Designing a minibinder against a bacterial phosphoribosyl-ATP pyrophosphatase

Target sequence: MLSDLYEEIKLRKTQPKEGSYTNYLFEKGLDKILKKVGEETTEVVIAAKNNNEELISEITDLTYHLLVLLAEKDIPLEDIKQELQSREGKLSKTSDRKEINDL

Starting binder: GPPPPRPPRRAPASDADADAADAADFRWRKDRYERALRRYGRGSPLIRRILLGGLRFPIRARLLDPALSRRPDVRRIIREARRVLREFSAQ

The two are predicted to dock like this:
């Protein structure tokens, strides 16, 4: 699912489609994409306090824009999978929280 | 009451249409932050601080863009948002 969505997003960079919002984001560039990521992140906070339907919607929007950001930076989705796999099996400890906070 | 629907996502036909769409999106976001602050902001200082910080972000994003910050409709939204910030920062 996410891999298929990411490949579709990447196709808009190489096969532009008239009226495509994804195409428009790539045309506007990194700063526009970063603005959208920042805005959608804060909508997740509001939606989480409101209800699950809004939360699903806002998480979907954030996920989409995060994938657009990855494609803008030419980061393969596999790099994210490998990073998540490298954390697999780690116990939940203070060192894990400190590592996250330093990011 | 139910929140107003998010504006549709679509490539704008021109720069002027893009700016108008951004202004509509900004109005939608400001209204959502204001409602969330009124509903949750008095009961949780942590959530209030998060929402205040979150509202400042879209304001700053428009102030950094002269094509948007010079628009009368965007200026009005910023004034309304700053009034909300003042109200909840004094709590």
């Amino acid at each position: 699912m996410l891999s298929d969505l990411y490949e579709e997003i990447k196709l808009r960079k190489t096969q532009p489609k008239e009226g495509s919002y994804t195409n428009y984001l790539f045309e506007k560039g990194l700063d526009k994409i970063l603005k959208k990521v920042g805005e959608e992140t804060t909508e997740v906070v509001i939606a989480a306090k409101n209800n699950n339907e809004e939360l699903i919607s806002e998480i979907t929007d954030l996920t989409y824009h995060l994938l657009v950001l990855l494609a803008e930076k030419d980061i393969p989705l596999e790099d994210i999978k490998q990073e998540l796999q490298s954390r697999e099996g780690k116990l939940s400890k203070t060192s894990d929280r400190k590592e996250i906070n330093d990011l | 009451g139910p929140p107003p629907p998010r504006p549709p996502r679509r490539a704008p036909a021109s720069d002027a249409d893009a700016d108008a769409a951004d202004a509509a999106d900004f109005r939608w976001r400001k209204d959502r932050y204001e409602r969330a602050l009124r509903r949750y902001g008095r009961g949780s200082p942590l959530i209030r601080r998060i929402l205040l910080g979150g509202l400042r972000f879209p304001i700053r994003a428009r102030l950094l863009d002269p094509a948007l910050s010079r628009r009368p409709d965007v200026r009005r939204i910023i004034r309304e948002a700053r009034r909300v910030l003042r109200e909840f920062s004094a709590q």

All structures and binding changes described here come from computation, and none was observed in an experiment.

Step 1. What do the binder mutations R10F, P12A and A61M do together? Prediction: The variant comes out behind the starting design, which remains the reference, the best design so far. In the binder's opening loop, Arg10 grazes target Tyr21 and Pro12 rests against target Tyr24, while Ala61 in helix 2 meets target Lys35. The mutant cannot be placed reliably on the target, and no single mutation can be blamed.

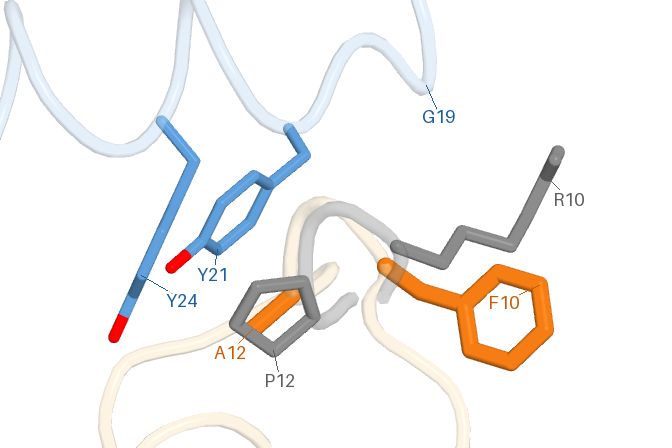
P12A and R10F near target Gly19, Tyr21 and Tyr24, with old side chains in gray, new ones in orange and target residues in blue. These views use one predicted model apiece and draw its polar contacts as dashes; the discussion ignores those that don't recur across predictions.

Step 2. How does R62T, in helix 2, affect the binder? Prediction: The modelled interaction gets stronger, and this design becomes the reference. Arg62 forms a salt bridge with target Glu39 but also sits near the positive target Lys35, whereas Thr62 makes no lasting contact. Relief of that repulsion may explain the gain, as may new packing of binder Leu51 on target Ile46 and binder Phe57 on Lys35, although some salt bridges elsewhere are lost.

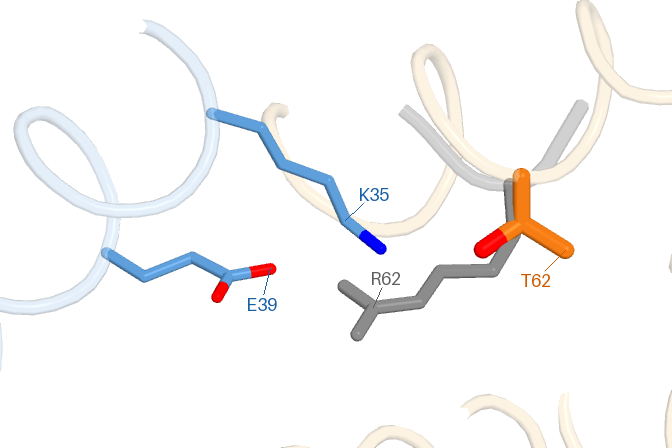
R62T beside target Lys35 and Glu39.

Step 3. What if helix 1 takes D25E and R32W? Prediction: The pair is computed to be strongly unfavorable and is dropped. Arg32 bridges to target Glu43 and Glu54 and lies against Ile46; Asp25 is near the like-charged target Glu39. The variant has no dependable binding geometry. Tryptophan may be too bulky here, or the longer glutamate may worsen the repulsion.

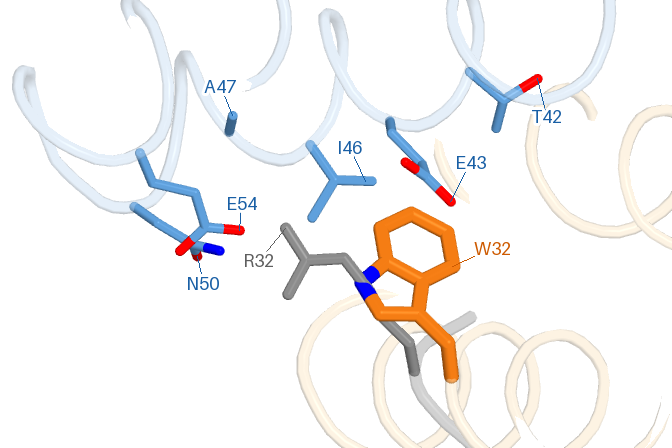
R32W among target Glu43, Ile46 and Glu54.

Step 4. How do D22A and R29Y, also in helix 1, fare? Prediction: Predicted binding is sharply reduced, so the reference stands. Asp22 pairs with target Lys32, and Arg29 with target Glu39 and Glu43. Both replacements are neutral, so lost charge pairing is a plausible cause, though the new complex is too uncertain to inspect.

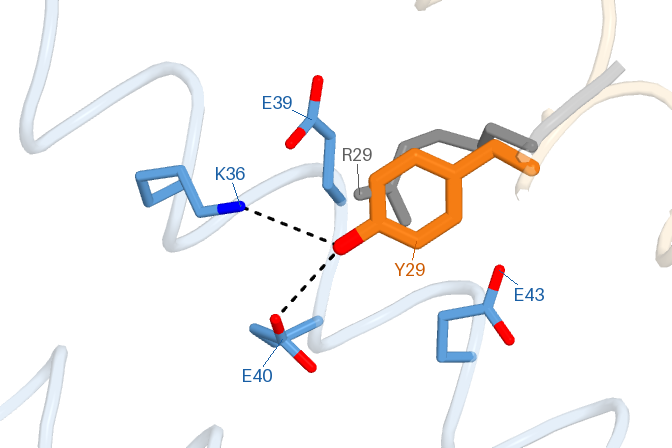
R29Y with target Lys36, Glu39, Glu40 and Glu43.

Step 5. What does R10F do alone? Prediction: It is predicted to be harmful and is not kept. Where Arg10 only brushes target Tyr21, Phe10 settles against target Gly19. However, binder Arg6 and Arg9 lose their salt bridges to target Glu40, and Arg9 also lets go of target Asp61. These losses in the loop seem to outweigh both the new packing and a regained bridge from binder Arg29 to Glu40.

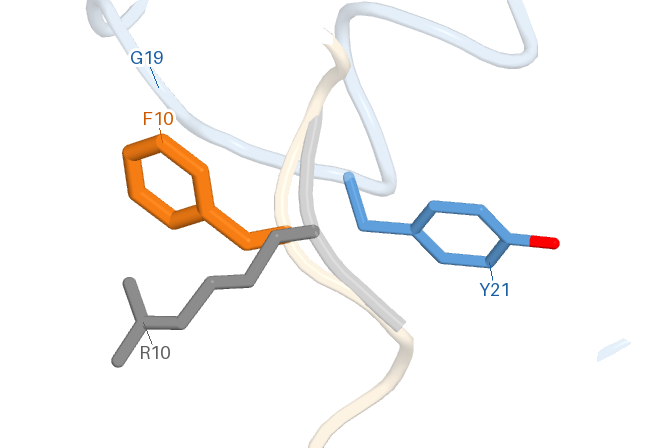
R10F near target Gly19 and Tyr21.

Step 6. What follows from R39G in helix 1? Prediction: The modelled interaction gets weaker, and Arg39 stays. In the reference it hardly reaches target Asn50, and the mutant has no clear placement, so contacts do not explain the result. Glycine's flexibility may destabilize the helix.

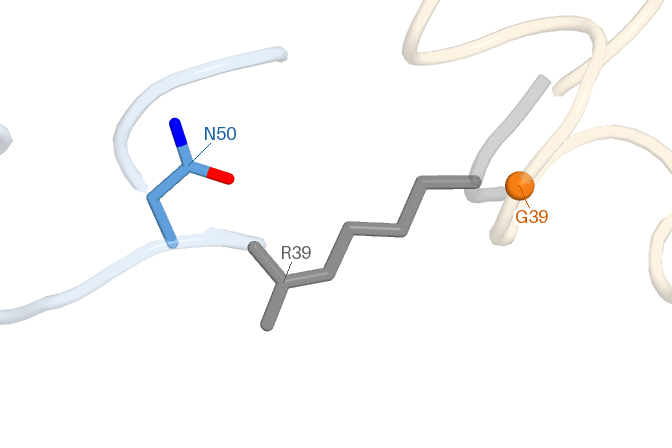
R39G next to target Asn50.

Step 7. How does the binder respond to R10E with D22N? Prediction: This combination falls behind the reference and is set aside. Loop residue Arg10 makes only glancing contact with target Tyr21, but Asp22 has a salt bridge to target Lys32 that neutral asparagine cannot form. Losing it could matter, as could reversing the loop residue's charge; no trustworthy structure is available to decide.

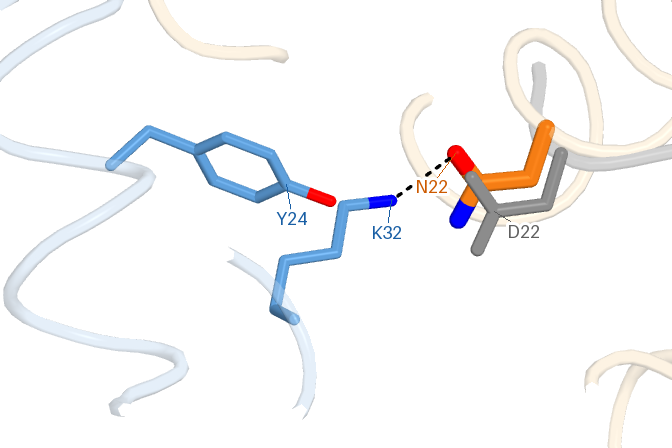
D22N near target Tyr24 and Lys32.

Step 8. What is the effect of L51K in helix 2? Prediction: It is computed to be highly unfavorable, and leucine is retained. Leu51 makes a hydrophobic contact with target Ile46. The mutant's position is uncertain, but partly burying a charged lysine against that nonpolar side chain would probably be costly.

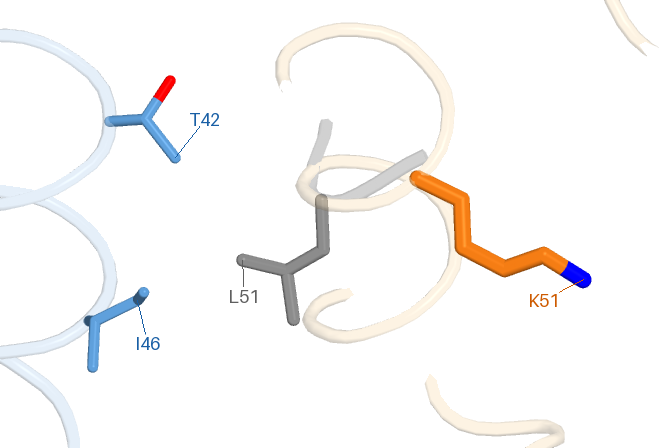
L51K, with the variant overlaid on the earlier design's pose, beside target Thr42 and Ile46.

Step 9. What comes of combining Y33W, Y40A and I47V? Prediction: Predicted binding is reduced, and none is carried forward. In helix 1, Tyr33 lies against target Thr42 and Ile46 and hydrogen-bonds to Glu43 and the Glu39 backbone. Binder Tyr40 leans on target Lys49 and hydrogen-bonds to its backbone and to Asn50, while Ile47 in helix 2 skims target Val45. With no reliable mutant complex, crowding by tryptophan and loss of the Tyr40 contacts both remain possible causes.

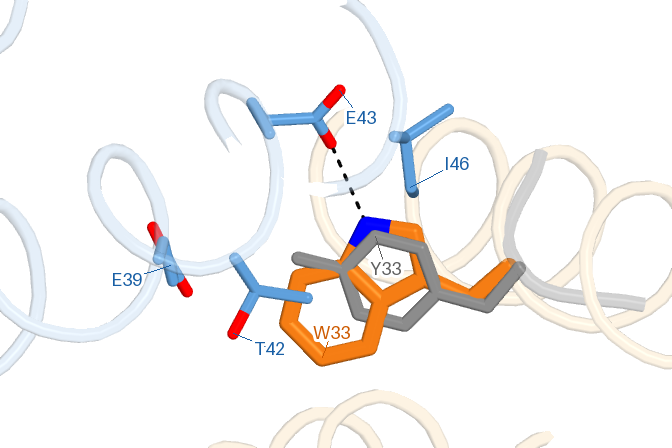
Y33W among target Glu39, Thr42, Glu43 and Ile46.

Step 10. How does A36R in helix 1 compare with the reference? Prediction: It comes out far behind in the prediction and is discarded. The small Ala36 sits directly against target Ile46. A long, charged arginine probably fits poorly there, though the variant yields no settled arrangement to confirm this.

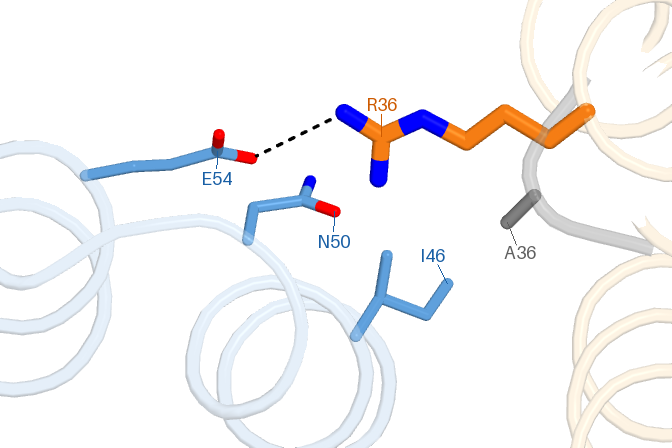
A36R with target Ile46, Asn50 and Glu54.

Step 11. What happens with R32N and Y33H in helix 1? Prediction: Predicted binding is greatly improved, and both join the reference. Asn32 trades arginine's salt bridges to target Glu43 and Glu54 for a hydrogen bond to Glu43. His33 gives up tyrosine's hydrogen bonds and its contact with target Thr42, yet both new residues still touch target Ile46. Binder Arg29 gains a salt bridge to target Glu40 and packing against Glu43. Smaller side chains may let the helix seat better, but neither mutation can be credited alone.

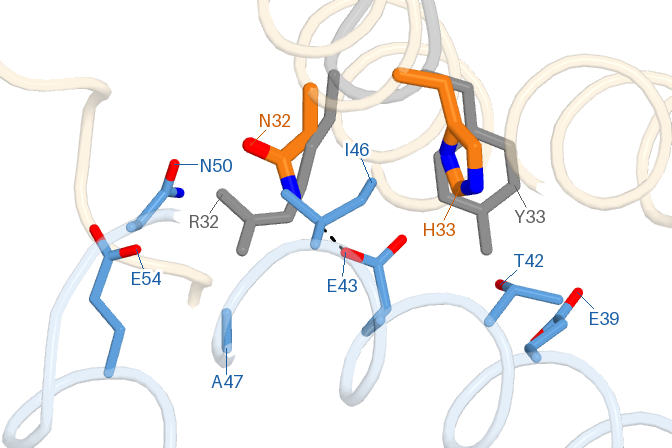
R32N and Y33H among target Thr42, Glu43, Ile46 and Glu54.

Step 12. What does L68D do in helix 3? Prediction: The mutation is predicted to be harmful and is left out. Leu68 scarcely meets target Lys35, and Asp68 forms no stable contact despite its complementary charge. So small a change in contacts does not account for the result.

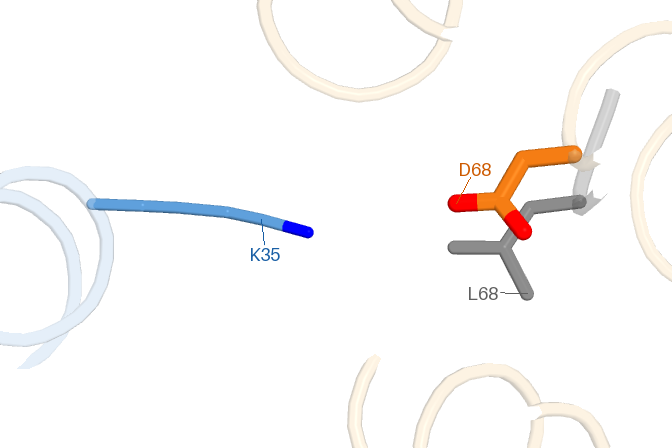
L68D near target Lys35.

Step 13. Where do A16G and P58N leave the design? Prediction: Predicted binding is essentially unchanged, and the reference is kept. Position 16 in helix 1 has no persistent target contact with either side chain. In helix 2, Pro58 grazes target Glu39, and Asn58 grazes Glu39 and Thr42. Both positions appear peripheral.

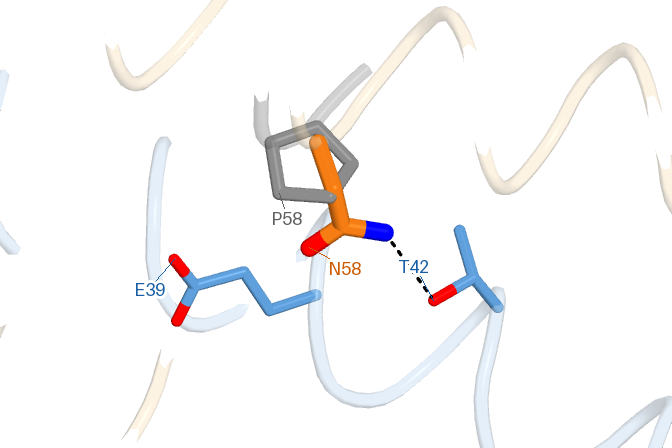
P58N beside target Glu39 and Thr42.

Step 14. What about R6M, A11V and A36K together? Prediction: The modelled interaction gets much weaker, and all are rejected. In the loop, Arg6 forms salt bridges with target Glu40, Glu58 and Asp61, which methionine cannot replace, and Ala11 nestles against target Gly19 with a backbone hydrogen bond. Lys36 would bring a charge toward target Ile46, much as in step 10. Any of these mutations could contribute, and the variant's binding mode is unresolved.

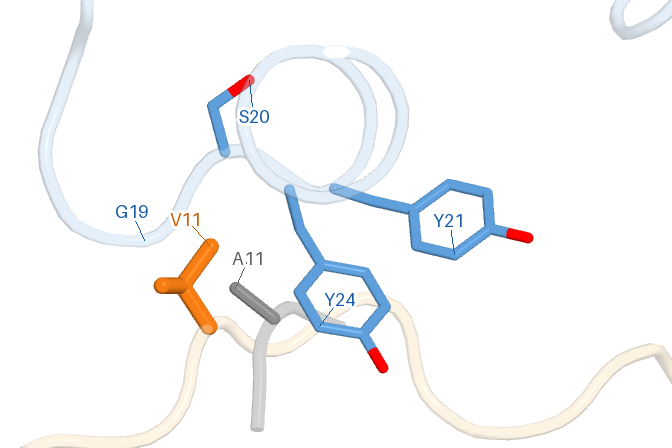
A11V with target Gly19, Ser20, Tyr21 and Tyr24.

Step 15. How do R9V, D22E and P58N fare as a set? Prediction: They are predicted to be helpful and enter the reference. In the loop, Val9 keeps arginine's contact with target Tyr21 and escapes repulsion from Lys36, but gives up target Glu40, Asp61 and His65. Binder Ala11 also loses its backbone hydrogen bond. Glu22 reaches target Lys35 as well as Lys32, the partner of the shorter Asp22. Asn58 still only brushes target Glu39 and seemed harmless in step 13, so the gain probably comes from position 9, 22 or both.

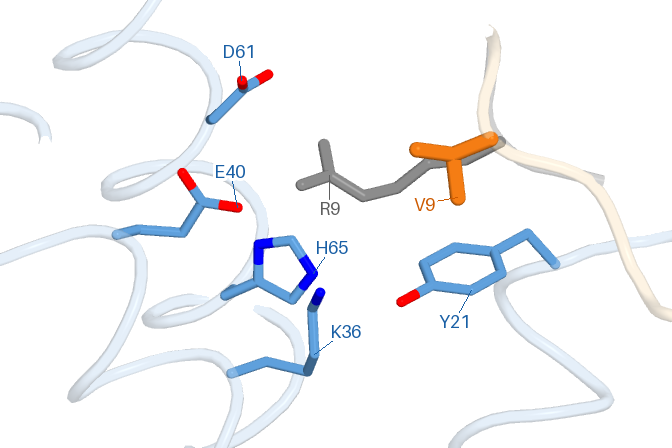
R9V among target Tyr21, Lys36, Glu40, Asp61 and His65.

Step 16. What does R10F do now that its neighbor is Val9? Prediction: It is computed to be unfavorable, so Arg10 remains. Phe10 replaces a faint contact with target Tyr21 by packing against target Gly19, with a hydrogen bond between their backbones. No salt bridges are lost this time, so the contacts leave the outcome unexplained, and the losses in step 5 may not be the whole story.

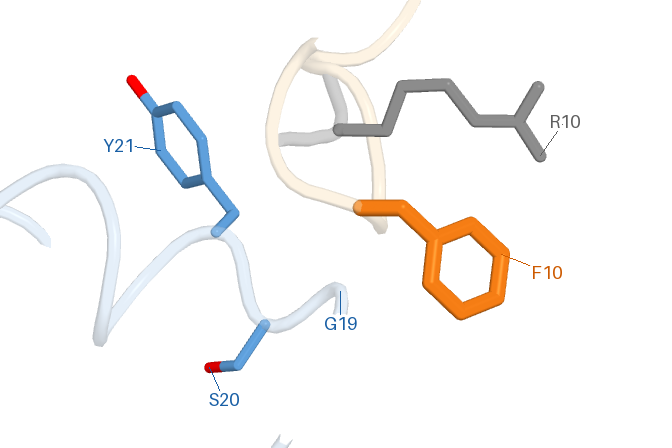
R10F beside target Gly19, Ser20 and Tyr21.

The best design overall carries R9V, D22E, R32N, Y33H, P58N and R62T. It comes out far ahead of the start in the prediction, with a confidently modelled interface.

Final binder: GPPPPRPPVRAPASDADADAAEAADFRWRKDNHERALRRYGRGSPLIRRILLGGLRFNIRATLLDPALSRRPDVRRIIREARRVLREFSAQ

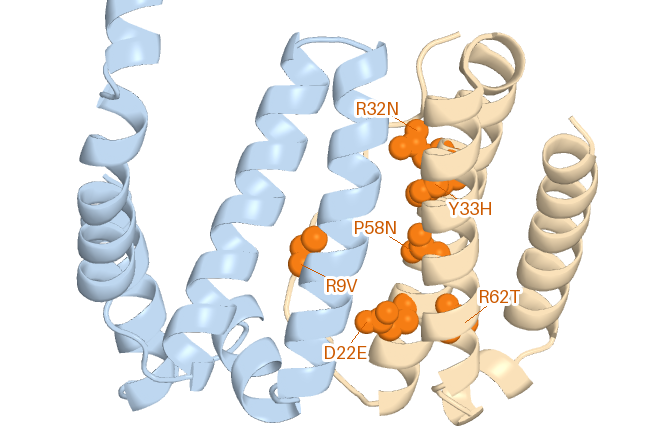
The whole final complex, with the target in pale blue, the binder in pale orange and side chains that differ from the start as orange spheres.

What does this target want from a binder? The predictions favor compact, uncharged side chains around target Ile46: Asn32 and His33 as a pair, a small Ala36 and a hydrophobic Leu51. Further packing comes from binder Ile50 on target Val45, Phe57 on Gly38 and Glu39, and Ala61 on Lys35, while binder Tyr40 offers a ring and hydrogen bonds to target Lys49 and Asn50. In the binder's loop, the modest nonpolar Val9, Ala11 and Pro12 meet target Tyr21, Gly19 and Tyr24.

The predictions also favor matching charges locally. Binder Arg6 faces target Glu40, Glu58 and Asp61, and binder Arg29 faces target Glu39, Glu40 and Glu43. The binder's acidic Glu22 and Asp25 pair with the target's Lys32, Lys35 and Lys36. Not every salt bridge is needed, since each predicted improvement gives up an arginine that formed one.

Single mutations argue most strongly against long, positive side chains at binder positions 36 and 51, and also against Phe10, Gly39 and Asp68. Removing the charge at 6, 22 or 29, or placing tryptophan at 32 or 33, is computed to be unfavorable too, though these were tested only alongside other mutations.